Interviewer: The target is an ATP-cone domain-containing protein from Clostridium.

Target sequence: MNVIKKDGSIQNLNIEKIQTSIINASNDINFSLNSSDIKDISNEIITVLNKIRKDNTSTYELVGITIKSLIKLGFRDIAKSYFSHNLI

Starting minibinder: MSKEEKEKAIDLMIAYIERMDKLFDMDEEEALKEAEKIYKEFIKIFSATDEEESKKFYSNAGKILLAEMVQFLQFLKEAVKANQ

Co-folded model of the target and the binder:
């Protein structure tokens, strides 16, 4: 799975980078995610992405999927923090 | 953008994302009406925004909404095709 970045460049999907961003967002609001939560969030993101895309996604689409996945799994405050970090 | 303005804007955009996500569970006619409503509401906010940092925020956030809209329209296209 490839990610089309904001500048038009292409990178391979790196789930570890997404996990790091989610962990940073959770730490900023003093919430500690355990490894099971991180795995559940990551699996949801990948599940949604594979349903709608075969080869390519965009940074904007991926941010949206991440926000929806966080909300679905009960991490709304983390979703708000994640949004703040990934929209400048 | 002040911290308070940014928090309010994020809450608003998440609410739009949630409304867009609900479109998948609506009848086609209802969903299209709601999609048009969300689009018009966002465009009104974006058009009324003059401050450069705020405009940049809504431009980027708008691209997230656009990606969701495209997903929804692709979903409708497949649903209509399956019911023909």
């Amino acid at each position: 799975m490839n990610v089309i970045k904001k500048d038009g460049s292409i990178q391979n999907l790196n789930i570890e980078k997404i996990q790091t961003s989610i962990i940073n967002a959770s730490n900023d609001i003093n919430f500690s995610l355990n490894s099971s939560d991180i795995k559940d969030i990551s699996n949801e993101i990948i599940t949604v992405l594979n349903k709608i895309r075969k080869d390519n996604t965009s940074t904007y689409e991926l941010v949206g999927i991440t926000i929806k996945s966080l909300i679905k799994l009960g991490f709304r405050d983390i979703a708000k923090s994640y949004f703040s970090h990934n929209l400048i | 953008m002040s911290k308070e303005e940014k928090e309010k804007a994020i809450d608003l955009m998440i609410a739009y994302i949630e409304r867009m996500d609900k479109l998948f569970d609506m009848d086609e006619e209802e969903a299209l009406k709601e999609a048009e409503k969300i689009y018009k509401e966002f465009i009104k906010i974006f058009s009324a925004t003059d401050e450069e940092e705020s405009k940049k925020f809504y431009s980027n956030a708008g691209k997230i909404l656009l990606a969701e809209m495209v997903q929804f329209l692709q979903f409708l296209k497949e649903a209509v095709k399956a019911n023909q």

All structures and effects on binding here are computed estimates, untested by experiment.

Would I10Y/E68D disrupt binding to the target?

Designer: Yes, predicted binding is severely disrupted. In the binder's first helix, I10 rests against target K80, F83 and S84, and tyrosine loses the F83 contact. In the third helix, D68 keeps the salt bridge to target K68 but no longer packs against it. Binder D21 also loses its bridge to that lysine. Either mutation could be responsible, and the starting design remains the parent.

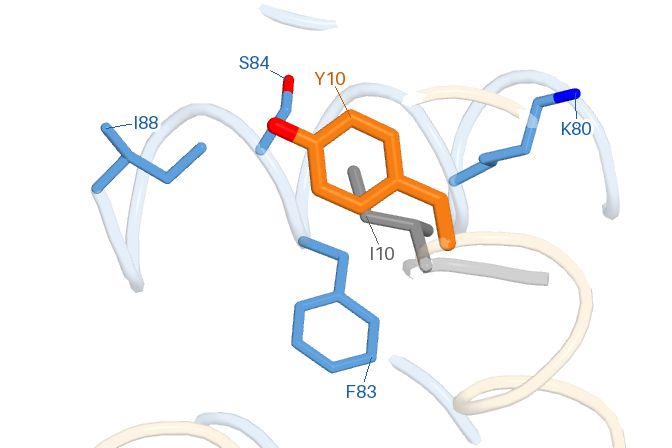
I10Y beside target K80, F83 and S84, with the old side chain gray, the new one orange and target residues blue. Here and below, any dashes link polar atoms that lie close in one sampled model; some don't hold up in repeat predictions, and the text doesn't count them.

Interviewer: Is it correct to say that D27P/N60F outperforms the parent?

Designer: No, predicted performance is on par, so the parent stays. Binder position 27 lies in a loop with no stable target contact. In the third helix, F60 trades a hydrogen bond to target Y60 for packing against target K6, Y60, F83, N86 and L87. The broader contact may simply offset the lost bond.

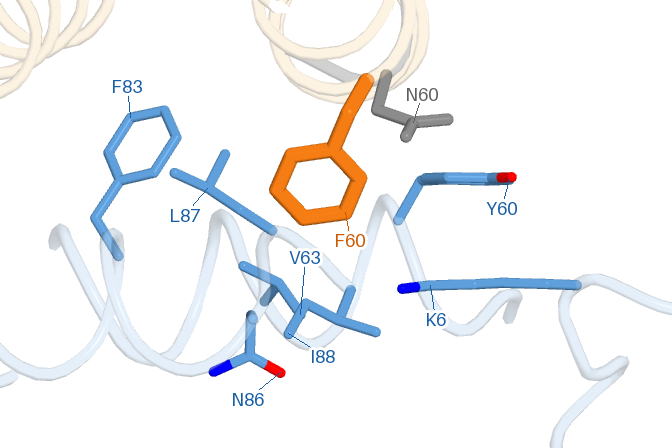
N60F among target K6, Y60, F83, N86 and L87.

Interviewer: Would D11K/D21S help or hurt the interaction?

Designer: Hurt, and badly, by prediction. These first-helix aspartates pair with target K80 and K68, respectively. The mutant has no reliable modeled placement, so I can only infer that putting a positive charge beside one lysine and removing the partner of another is costly.

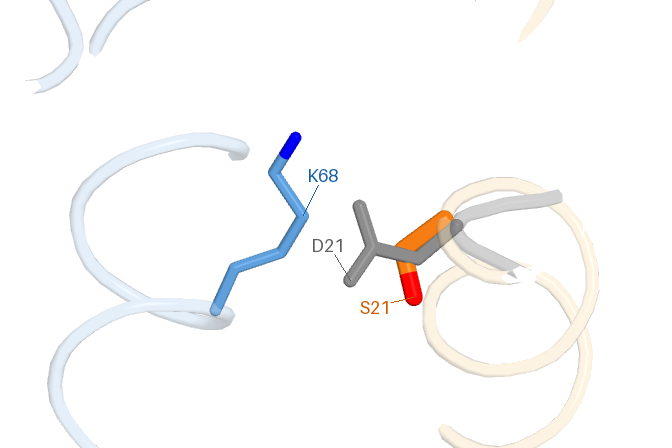
D21S near target K68, with the mutant laid onto the parent's pose.

Interviewer: Does I10F/N60V lose affinity for the target?

Designer: Yes, predicted affinity drops sharply. Binder F10 reaches target I67 and A79 while leaving S84, and nearby binder I14 loses target K80 and F83. Binder V60 touches target F83 and L87, but its side chain cannot hydrogen-bond to Y60. The ring may displace the first helix, though the missing bond could matter too.

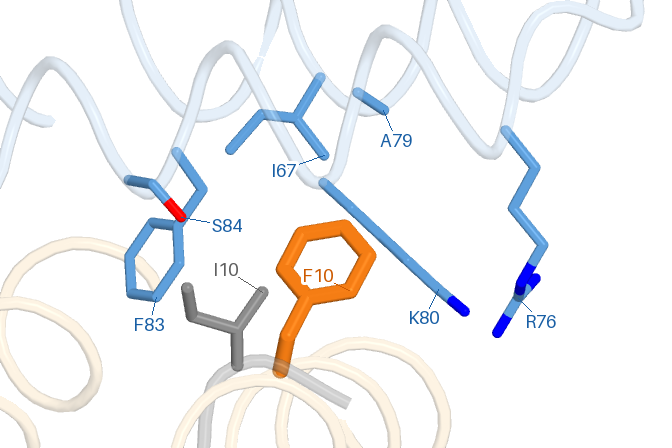
I10F beside target I67, A79, K80 and F83.

Interviewer: Would M20L/Q74E disrupt binding?

Designer: No, it enhances predicted binding, and this mutant becomes the parent. In the third helix, Q74E turns a hydrogen bond with target R53 into a salt bridge. Binder position 20 makes no lasting target contact as either residue. The charge pair is the likelier explanation, although leucine could help within the binder.

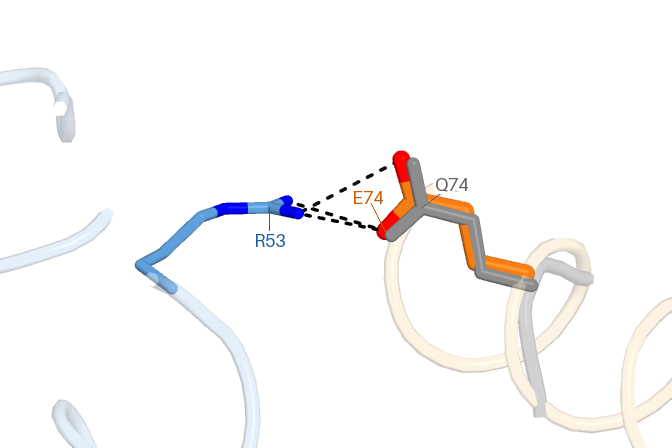
Q74E beside target R53.

Interviewer: Is it correct that K3E/K63N outperforms this parent?

Designer: No, it is predicted to be about level and is not kept. Binder position 3 has no steady target contact with either charge. In the third helix, N63 still lies against target Y60 and adds a hydrogen bond to it, while binder A61 loses target F83. These small changes may cancel.

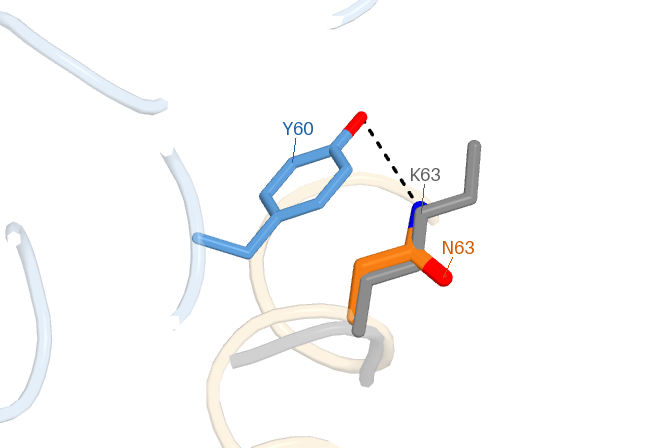
K63N beside target Y60.

Interviewer: Would M13F/A61V help or hurt?

Designer: It is expected to hurt greatly. Both binder positions already touch target F83, from the first and third helices. F13 adds target I67 and V61 adds target L87, while binder D21 stops packing against target K68. Enlarging both side chains may crowd F83, so extra contacts need not mean a better fit.

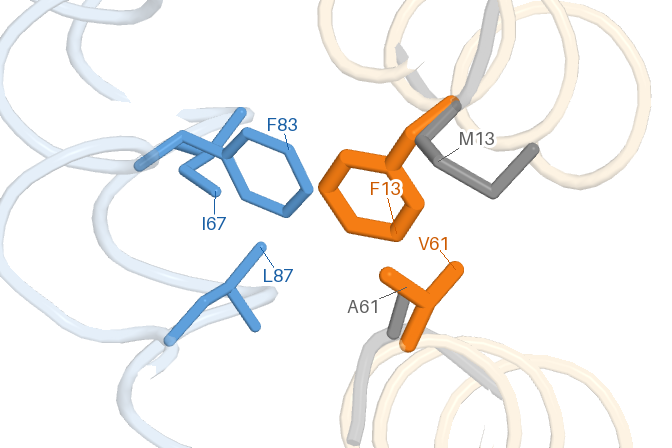
M13F/A61V with target I67, F83 and L87.

Interviewer: Does F24K/K63N lose affinity?

Designer: No, it gains predicted affinity, and both mutations carry forward. Binder N63 again hydrogen-bonds to target Y60, and binder N60 recovers the bond it makes to that tyrosine in the starting design. Position 24, in the first helix, has no stable target contact before or after. Since K3E/K63N is neutral, F24K may contribute indirectly, but neither mutation is tried alone.

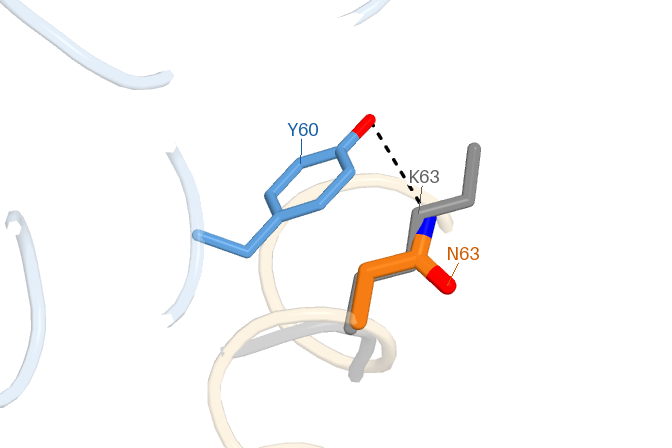
K63N next to target Y60.

Interviewer: Would D21E/F57A disrupt binding?

Designer: Yes, modeled binding is heavily disrupted. In the parent, D21 forms a salt bridge with target K68, and F57 in the third helix leans on target L87. Glutamate keeps the charge but lengthens the reach, while alanine removes the ring. Either could weaken the fit, but the mutant's placement is too uncertain to tell.

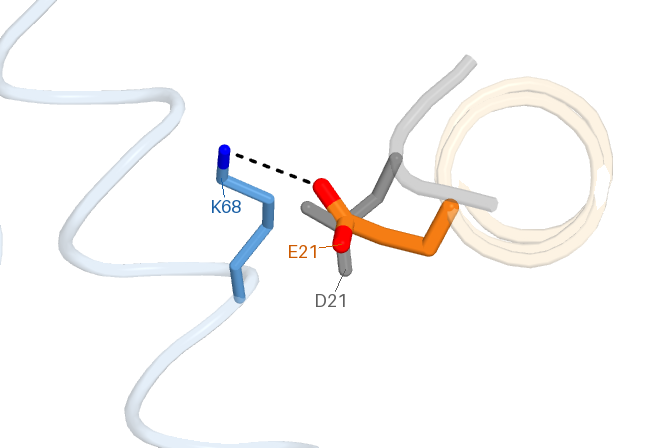
D21E near target K68.

Interviewer: Is it fair to say that S47K/N60F outperforms the parent?

Designer: No, the two are predicted to be comparable, and the parent stays. Position 47, in the second helix, has no steady hold on the target. Binder F60 again spreads across target K6, Y60, F83, N86 and L87, but the hydrogen bonds from binder positions 60 and 63 to target Y60 both vanish. It looks like another even trade.

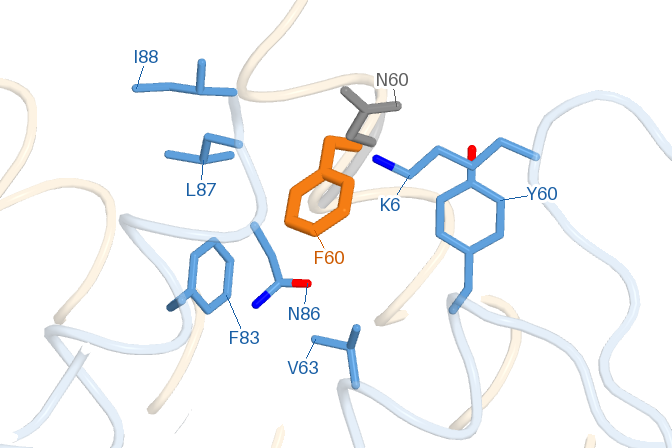
N60F with target K6, Y60, F83, N86 and L87.

Interviewer: Would I10Y/E18D help or hurt?

Designer: Hurt, according to the prediction. This time binder Y10 retains target K80, F83 and S84. Further along that helix, the shorter D18 keeps the salt bridge to target R76 but loses contact with I71. That loss may matter, though every mutant with a ring at position 10 so far also falls behind.

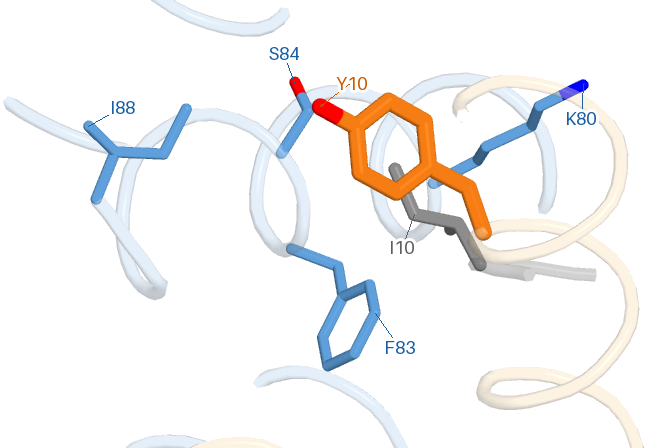
I10Y near target K80, F83 and S84.

Interviewer: Does A9L/D27P lose affinity?

Designer: Yes, predicted affinity is lost. Neither binder position contacts the target consistently, before or after. Yet binder E18 loses target I71, and binder D21 loses both its packing and its salt bridge with target K68. A bulkier residue in the first helix or a stiffer loop after it might shift that helix.

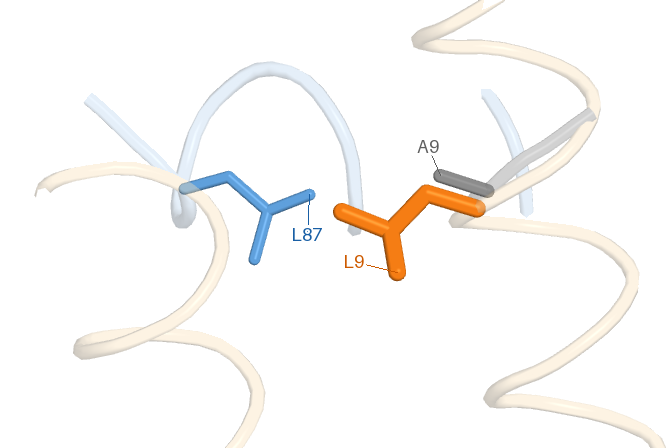
A9L with target L87.

Interviewer: Would M13V/E52N disrupt binding?

Designer: No, modeled binding looks undisturbed, though the mutant is not adopted. Binder V13 still touches target F83, suggesting that a smaller hydrophobic side chain suffices. Position 52, in the third helix, makes no steady target contact either way. Binder E18 loses target I71 here too, so that contact alone seems not to be decisive.

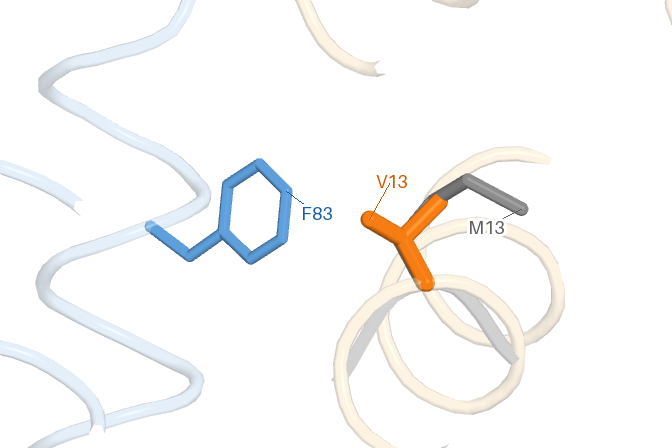
M13V beside target F83.

Interviewer: Is it correct to say that I14M/N63D outperforms the parent?

Designer: No, it is predicted to underperform. In the first helix, M14 keeps target K80 and F83 and adds I71, R76 and A79. Binder D63 still hydrogen-bonds to target Y60, but binder N60 no longer does. Methionine's flexibility or the new charge beside the tyrosine might outweigh the added packing.

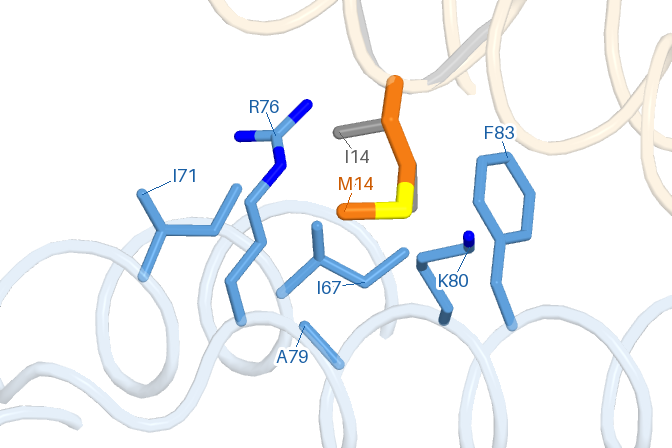
I14M among target I71, R76, A79, K80 and F83.

Interviewer: Would M13Y/N60M help or hurt?

Designer: Hurt, by a wide predicted margin. Binder Y13 stays on target F83, but binder I14 loses it. Binder M60 gives up the hydrogen bond to target Y60 and touches target K6 and L87 instead. N60F mutants tolerate losing that bond, so I suspect crowding by the ring at position 13, without ruling out the methionine.

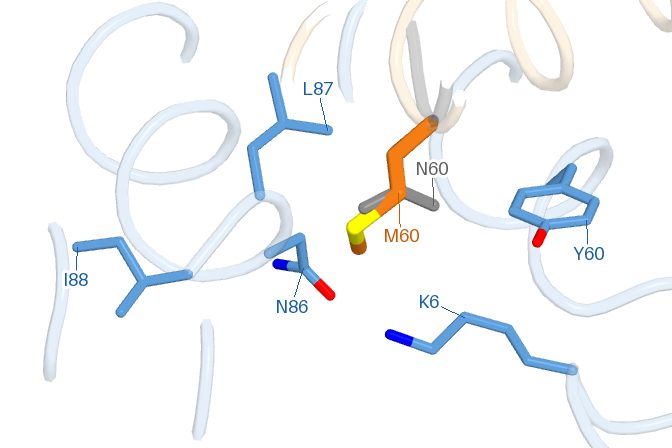
N60M near target K6, Y60 and L87.

Interviewer: Does A67R/Q71S lose affinity?

Designer: Yes, computed affinity falls. In the third helix, Q71 lies against target I52 and hydrogen-bonds to target E61 and K68, whereas serine only grazes I52. Binder R67 keeps alanine's contact with target E61 and adds Y60. Serine is probably too short to make the bonds, and arginine apparently does not compensate.

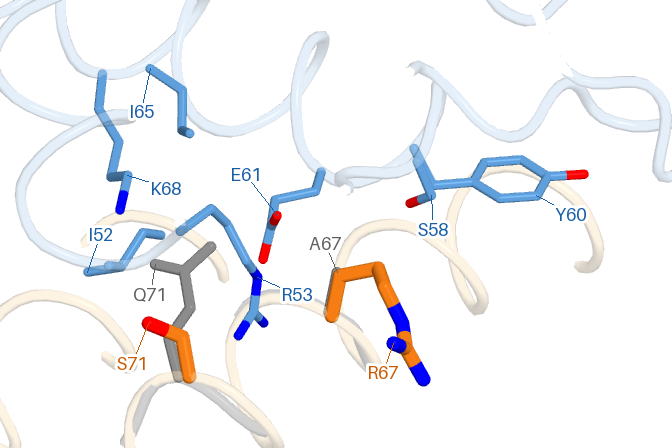
A67R/Q71S with target I52, Y60, E61 and K68.

Interviewer: Which design comes out best overall?

Designer: The one carrying M20L/F24K/K63N/Q74E. It is predicted to bind far better than the start, with a confidently modeled interface.

Final sequence: MSKEEKEKAIDLMIAYIERLDKLKDMDEEEALKEAEKIYKEFIKIFSATDEEESKKFYSNAGNILLAEMVQFLEFLKEAVKANQ

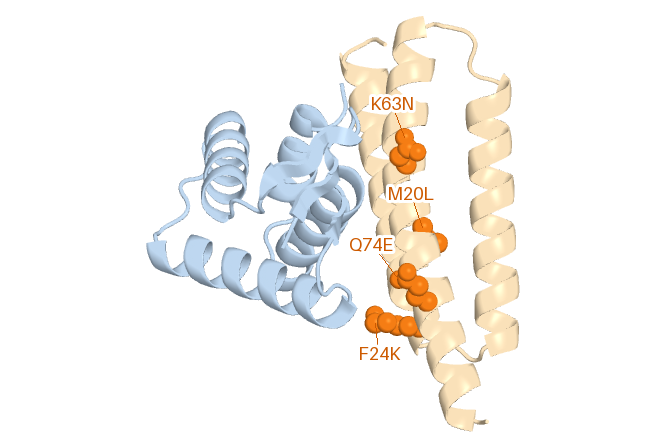
The final complex, with the target pale blue, the binder pale orange and the M20L/F24K/K63N/Q74E side chains as orange spheres.

Interviewer: What does this target want from a binder?

Designer: The predictions favor a hydrophobic center built from the first and third helices. Binder I10, M13 and I14 surround target F83 with aliphatic side chains, while binder F57 and I64 cover target L87.

Around that center, they favor acids facing the target's basic residues: binder D11 with target K80, E18 with R76, D21 and E68 with K68, and E74 with R53. Neutral amides supply the hydrogen bonds, from binder N60 and N63 to target Y60, and from binder Q71 to target E61 and K68. Valine at binder position 13 and phenylalanine at 60 appear tolerated, without evident benefit.

The predictions disfavor mutants that put aromatic rings at binder position 10 or 13, remove the acids at 11 and 21, or cut back F57 or Q71. Because the mutations come in pairs, each single-position lesson is an inference. Overall, matched charges and preserved hydrogen bonds fare better in the models than added bulk.